# Sequence changes in a minibinder against a bacterial mobilisation domain-containing protein

The target is a bacterial mobilisation domain-containing protein from Bacillota.

Target sequence: MKRNKEIKIRFTNDELSLLNSYVSKAGYTSREKYIRTVLLENVPKEQPIIDYQKLINEFNSIGNNLNQLVKLSYYHPLIEQDTLLVLAQLKSLISSTELVVRGVS

Starting binder sequence: DKEQIEKNIAEQISLKSKLKSLLNKKLKKVESKKIRAEFKKLMDDFFGSIDSNLESAEILAAAM

Here is the predicted structure of the unmutated complex.
């Protein structure tokens, strides 16, 4: 099989020296083979791919679900003033979080 | 800003728990079986969407 795909990884001088030391200590003559072996034989901890569109859609879904809950309480005013304050605080905090997320994406 | 997202997550968890407790207390006093079921469904949808969003936000913060 041809290895014809590549990535570029930058190291500091200290990081590169450490890598070369590990390659030598492990008895490898090929740094590339050492890197491939370590990366492909060691399953990293699962890191979910960040889906910014999913996160934004979740913010929209929260708003829709909140509106429906408020609409129901219009017919049956079961939500008291202190509950409304907590709802408002939570909605404000979610909106603030959304703004931070949009600034990252 | 990672620190701001993490702070917001912690506060959202606290407010969610407080809100859920308050709403469940009121739900128990609803006499209409139909209205109780509608209210519970909307509460489950709302808190479910918040839980999903908190998980996604935690993943984002960890990746920053």
């Amino acid at each position: 099989m041809k290895r014809n795909k590549e990535i570029k990884i930058r190291f500091t001088n200290d990081e590169l020296s450490l890598l070369n030391s590990y390659v030598s200590k492990a008895g490898y003559t090929s740094r590339e083979k050492y890197i491939r072996t370590v990366l492909l034989e060691n399953v990293p901890k699962e890191q979910p791919i960040i889906d910014y569109q999913k996160l934004i859609n979740e913010f929209n879904s929260i708003g829709n679900n909140l509106n429906q809950l408020v609409k129901l309480s219009y017919y049956h005013p079961l939500i008291e003033q202190d509950t409304l304050l907590v709802l408002a605080q939570l909605k404000s905090l979610i909106s603030s979080t959304e703004l931070v997320v949009r600034g990252v994406s | 800003d990672k620190e701001q997202i993490e702070k917001n997550i912690a506060e959202q968890i606290s407010l969610k728990s407080k809100l859920k407790s308050l709403l469940n207390k009121k739900l128990k006093k609803v006499e209409s079986k139909k209205i109780r079921a509608e209210f519970k469904k909307l509460m489950d949808d709302f808190f479910g969407s918040i839980d999903s969003n908190l998980e996604s936000a935690e993943i984002l913060a960890a990746a920053m």

All structures and binding effects described here are computed, and would need to be confirmed by experiment.

1. Changing binder Glu38 to Pro moves predicted binding neither clearly up nor down relative to the template, the best design so far (here the starting one). Glu38, in helix 2, rests against target Leu72, which proline only grazes. That contact appears dispensable, but the change is not kept.

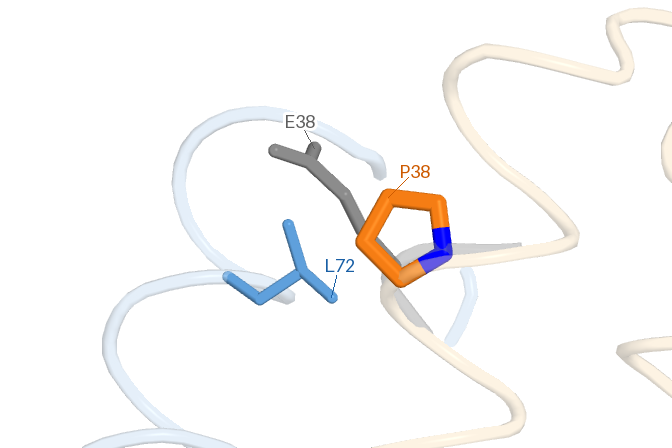
Glu38 to Pro beside target Leu72, with the old side chain in gray, the new one in orange and the target in blue. Each close-up shows one of several predicted models, with close polar atoms joined by dashes; the discussion ignores those that don't recur across predictions.

2. Modelling places Leu22 to Pro, Val30 to Phe and Phe39 to Leu, made together, below the template. In the template, loop residue Val30 touches target Leu78, and Phe39 in helix 2 meets target Leu69, Leu72 and Leu78. The variant cannot be placed reliably on the target. Proline may disrupt helix 1, but this round does not separate the changes.

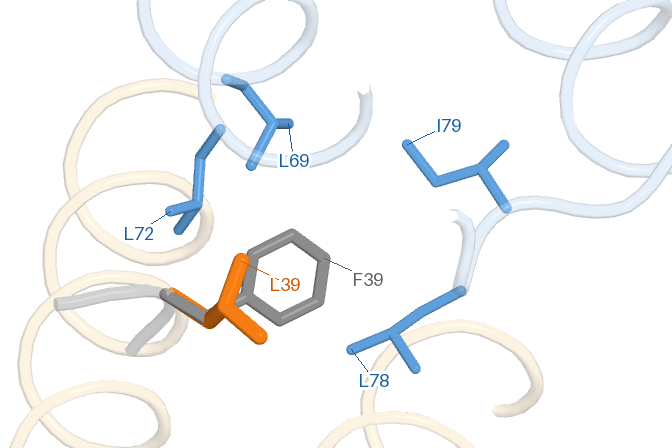
Phe39 to Leu, with the variant overlaid on the template's pose, near target Leu69, Leu72 and Leu78.

3. After Phe39 to Tyr, predicted affinity is much higher. The ring keeps its contacts with target Leu69, Leu72 and Leu78, and now also touches target Ser73 and His76 and hydrogen-bonds to their backbone. The added hydroxyl probably satisfies backbone groups left exposed where the target helix gives way to a loop. This variant becomes the template.

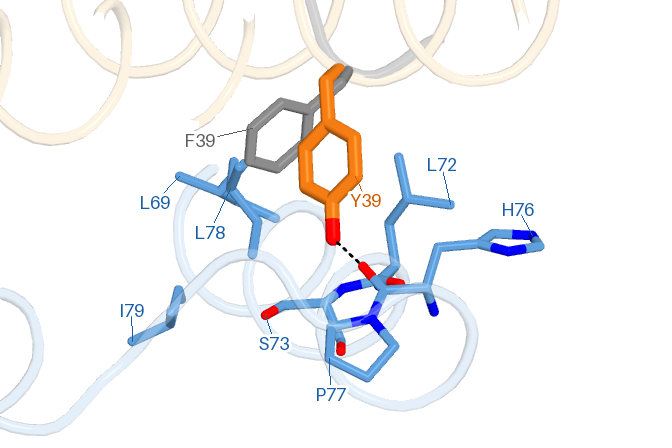
Phe39 to Tyr among target Leu69, Leu72, Ser73, His76 and Leu78.

4. The combined effect of Leu15 to Glu, Leu22 to Val and Phe46 to Pro is to reduce predicted binding sharply. In the template, Leu15 lies against target Gln89 and Leu90, Leu22 against target Val86, and Phe46 among target Ile62, Asn65, Leu66 and Leu87. No dependable bound structure emerges for the variant. Plausible causes are a charge beside a nonpolar surface and the replacement of a well-packed ring by a helix breaker.

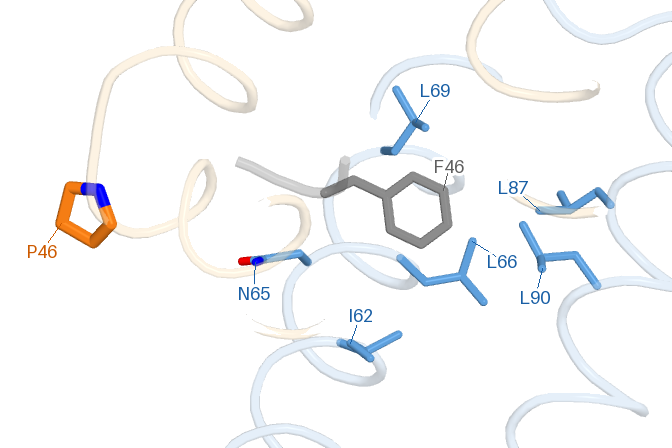
Phe46 to Pro, with the variant overlaid on the template's pose, near target Ile62, Asn65, Leu66 and Leu87.

5. Computed binding after Gln12 to Ser is worse than that of the template. From helix 1, Gln12 lies along target Leu90, Leu93 and Ile94 and hydrogen-bonds to target Thr97. Serine loses the bond and scarcely reaches the nonpolar residues, suggesting that this position needs length as well as a polar tip.

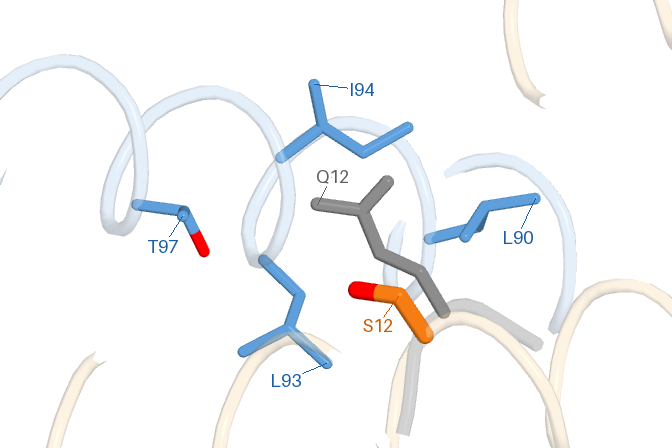
Gln12 to Ser facing target Leu90, Leu93, Ile94 and Thr97.

6. Per the model, Leu42 to Ala moves binding upward. Leu42, in helix 2, contacts target Gln68, Leu69 and Leu72, of which alanine retains only Leu69. However, binder Glu38, Asp45 and Phe46 gain packing against target Leu72, Asn65 and Leu69, respectively, so the smaller side chain may let its neighbours settle closer. Ala42 joins Tyr39 in the template.

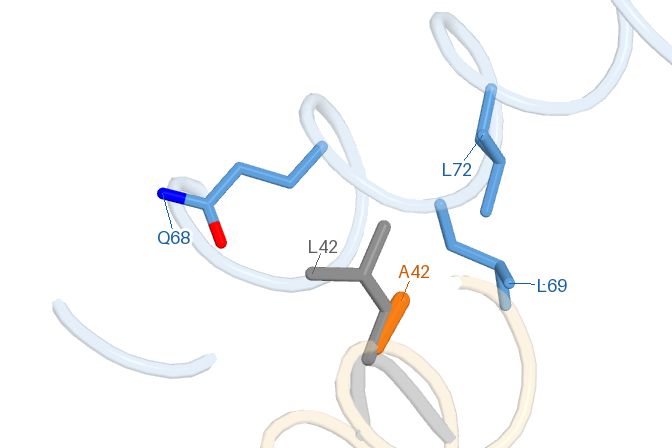
Leu42 to Ala opposite target Gln68, Leu69 and Leu72.

7. The prediction for Tyr39 to Leu, Phe46 to Leu and Ile59 to Lys falls below the template. Leu39 loses target Leu69 and His76, including the backbone hydrogen bond, and Leu46 loses target Ile62, Leu69 and Leu87. Binder position 59 has little contact before or after. The leucines probably fill the two aromatic sites poorly, although neither change is tested alone.

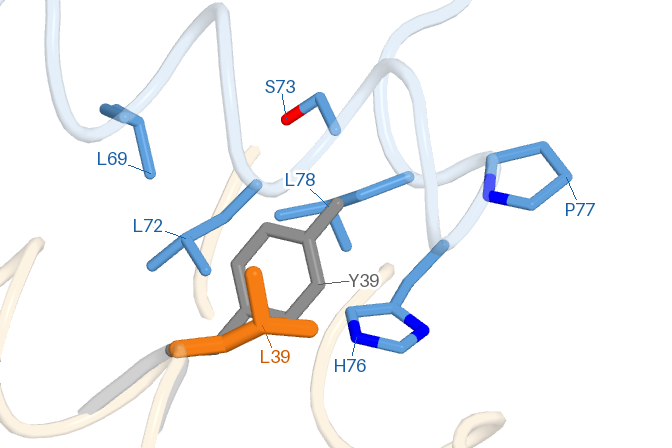
Tyr39 to Leu among target Leu69, Leu72, His76 and Leu78.

8. After Leu60 to Trp, the expected affinity is lower. Leu60, near the end of helix 2, touches target Ile50, Tyr52 and Val101. Tryptophan exchanges target Tyr52 for Val104, while binder Phe46 loses target Ile62. The bulky ring may disturb how the rest of the helix sits.

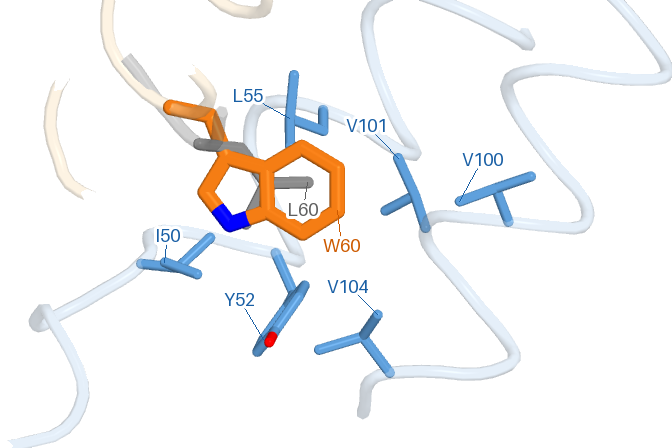
Leu60 to Trp near target Ile50, Tyr52, Val101 and Val104.

9. Together, Glu11 to Met, Lys26 to Ser and Ser56 to Val reduce modelled binding. Met11 keeps the contact with target Leu93. Ser26 gives up salt bridges to target Glu80 and Asp82 for a hydrogen bond to the backbone of target Leu78, and Val56 cannot hydrogen-bond to target Glu58. These polar losses may outweigh a new salt bridge from binder Lys29 to target Glu80.

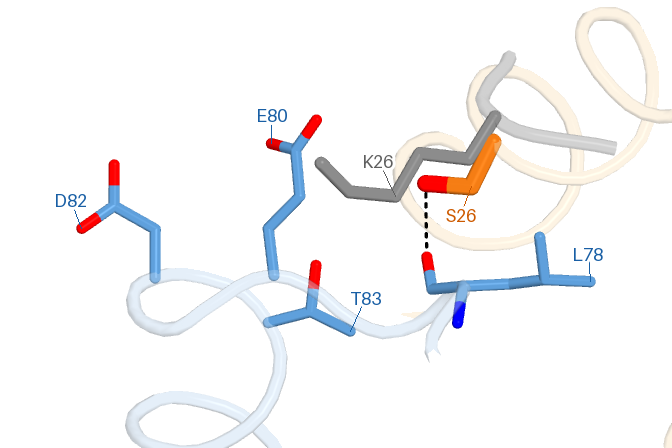
Lys26 to Ser beside target Leu78, Glu80 and Asp82.

10. With Tyr39 to Trp and Ala42 to Ile, predicted binding is weaker than the template's. Tryptophan additionally reaches target Ser73 and Ile79 but loses the hydrogen bond to the target His76 backbone. Isoleucine regains target Gln68 and Leu72, while binder Glu38 and Asp45 lose the packing acquired in round 6. Either change could be responsible, even though each touches more of the target.

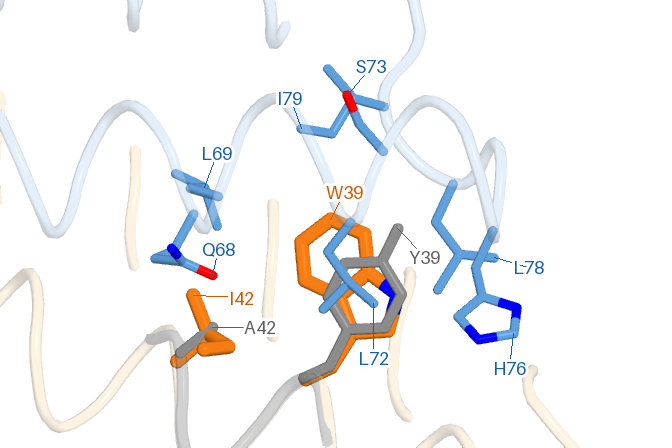
Tyr39 to Trp and Ala42 to Ile against target Gln68, Leu69, Leu72, His76 and Ile79.

11. Leu19 to Ile with Asn53 to His shifts computed binding little in either direction. Ile19 keeps target Val86 and Leu87 and adds Leu90, while His53 trades target Glu58 for Ile94 and Thr97. Binder Asp45, Phe46 and Ile50 each lose some packing, which may offset the gains. The template is unchanged.

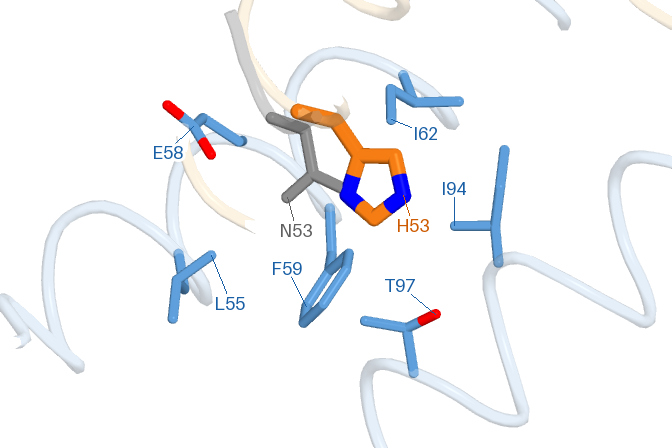
Asn53 to His among target Glu58, Phe59, Ile62, Ile94 and Thr97.

12. The model places Phe46 to Tyr with Asn53 to Ser above the template. Like phenylalanine, Tyr46 contacts target Ile62, Asn65, Leu66, Leu69 and Leu87, and it shows no new hydrogen bond. Ser53 largely withdraws from target Glu58, Phe59 and Ile62. The contacts do not explain the gain or assign it to either change, and both are carried forward.

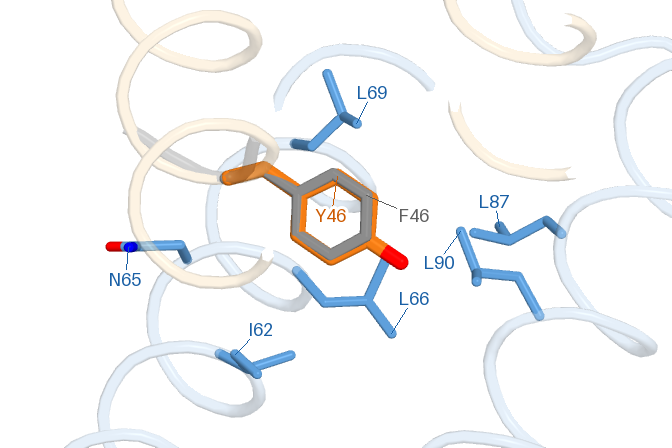
Phe46 to Tyr among target Ile62, Asn65, Leu66, Leu69 and Leu87.

13. After Asp45 to Asn, predicted affinity is about the same. Both residues lie against target Asn65 and make a backbone hydrogen bond with it, so the side-chain charge seems to matter little. The template retains Asp45.

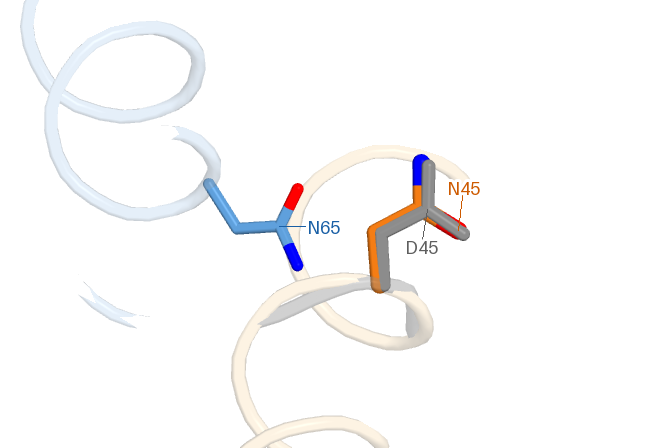
Asp45 to Asn beside target Asn65.

14. The effect of Leu15 to Lys with Leu23 to Phe is a large drop in predicted binding. The binder shifts on the target: position 15 leaves target Val86, Gln89 and Leu90 for Leu93 and a hydrogen bond to Ser96, and position 23 leaves target Thr83 for Leu69, Ile79, Val86 and Leu90. Binder Asn8 and Gln12 also lose contacts. The added charge, the added bulk or both may push helix 1 out of place.

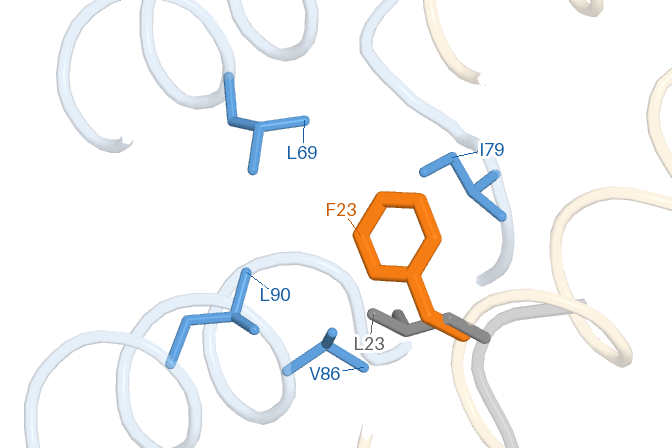
Leu23 to Phe, with the template overlaid on the variant's pose, near target Leu69, Ile79, Val86 and Leu90.

15. Modelled binding after Lys16 to Arg, Ser52 to Phe and Ser56 to Thr is far worse than that of the template. Position 16 stays at the fringe of target Leu90, and Phe52 still touches target Glu58, but Thr56 lacks serine's hydrogen bond to that glutamate. Binder Ile50 also loses target Ile62 and Ile94. The larger side chains may prop helix 2 away, though their separate effects are unknown.

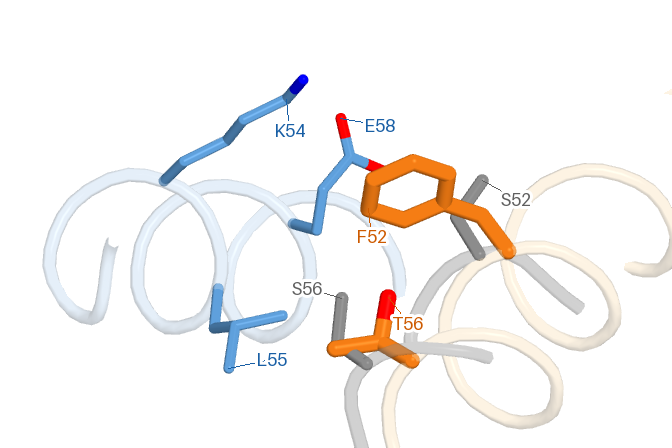
Ser56 to Thr and Ser52 to Phe near target Lys54, Leu55 and Glu58.

16. Per the model, Ser52 to Ala moves binding neither appreciably up nor down. Alanine sits against target Glu58 as serine does, suggesting that the hydroxyl adds little in this template. The change is not adopted in this round.

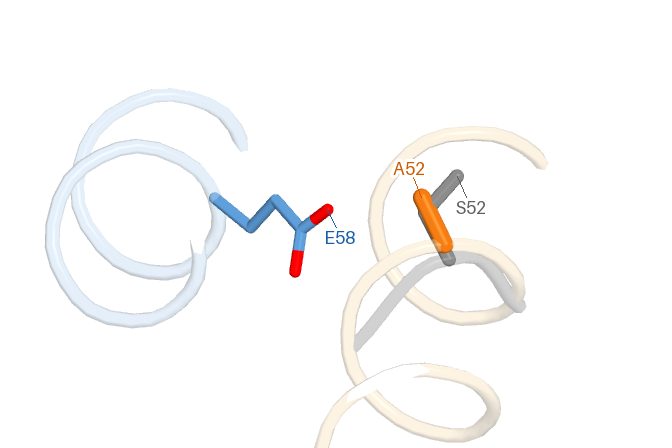
Ser52 to Ala beside target Glu58.

17. Asn8 to Pro, Ser52 to Ala and Ala57 to Leu together rank above the template in predicted binding. Pro8 rests on target Thr97, replacing hydrogen bonds to that residue and to the target Leu93 backbone. Leu57 packs against target Leu55 and Thr97, which alanine hardly reaches, and Ala52 stays on target Glu58. Since Ala52 alone is about neutral, the gain probably involves Pro8, Leu57 or both. All three enter the template.

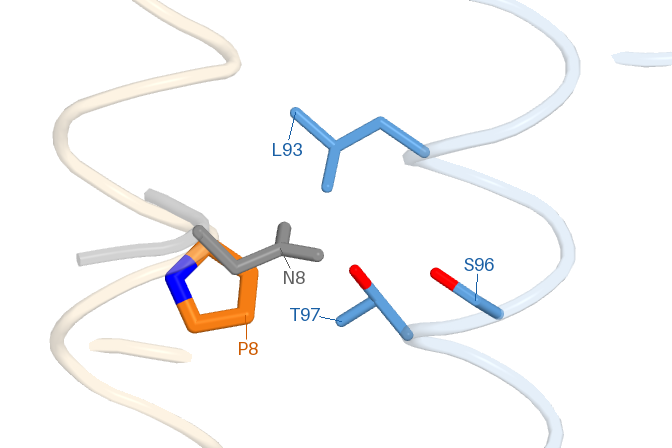
Asn8 to Pro near target Leu93, Ser96 and Thr97.

18. After Leu19 to Arg and Tyr39 to His, computed affinity is much lower. Arg19 brings a charge against target Val86 and Leu87, leucine's nonpolar partners. His39 keeps the hydrogen bond to the target His76 backbone and gains target Ile79, but loses Leu69 and Leu72. Either change may be costly, and the retained bond does not rescue the pair.

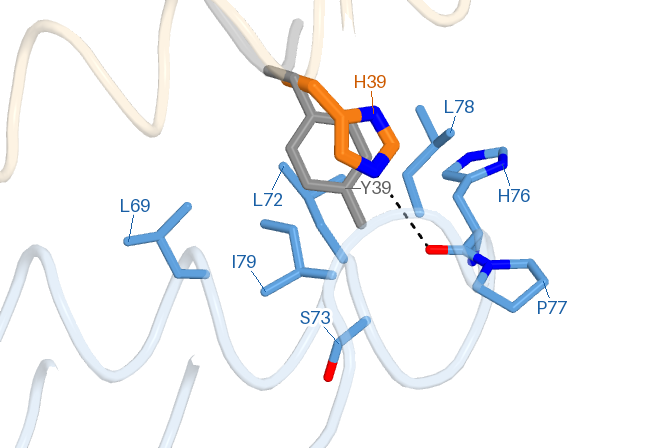
Tyr39 to His among target Leu69, Leu72, His76, Leu78 and Ile79.

The best design overall is that of round 17, which is predicted to bind far better than the starting binder and has a confidently modelled interface. It carries Asn8 to Pro, Phe39 to Tyr, Leu42 to Ala, Phe46 to Tyr, Ser52 to Ala, Asn53 to Ser and Ala57 to Leu.

Final binder sequence: DKEQIEKPIAEQISLKSKLKSLLNKKLKKVESKKIRAEYKKAMDDYFGSIDASLESLEILAAAM

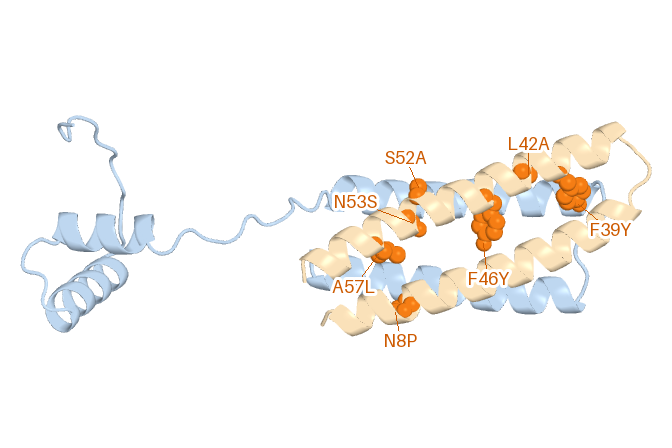
The final complex, with the target in pale blue, the binder in pale orange and the side chains that differ from the start as orange spheres.

The predictions favor two binder helices laid along the target's largely nonpolar helical surface. The clearest preferences come from single changes: tyrosine at binder position 39, combining packing on target Leu69, Leu72 and Leu78 with a hydrogen bond to the His76 backbone; a small residue at 42; a long polar side chain at 12, reaching target Thr97; and leucine over tryptophan at 60.

With less certainty, because the changes come in groups, the predictions favor an aromatic ring at binder position 46, aliphatic residues at 15, 19 and 57, lysine at 26 facing target Glu80 and Asp82, and small residues at 52 and 56, with Ser56 bonding to target Glu58. They disfavor designs with charge at binder position 15 or 19, leucine in the aromatic sites, or added bulk at 23, 42, 52 or 56. Proline is tolerated at 8 and 38, but designs carrying it at 22 or 46 have no reliable predicted fit to the target.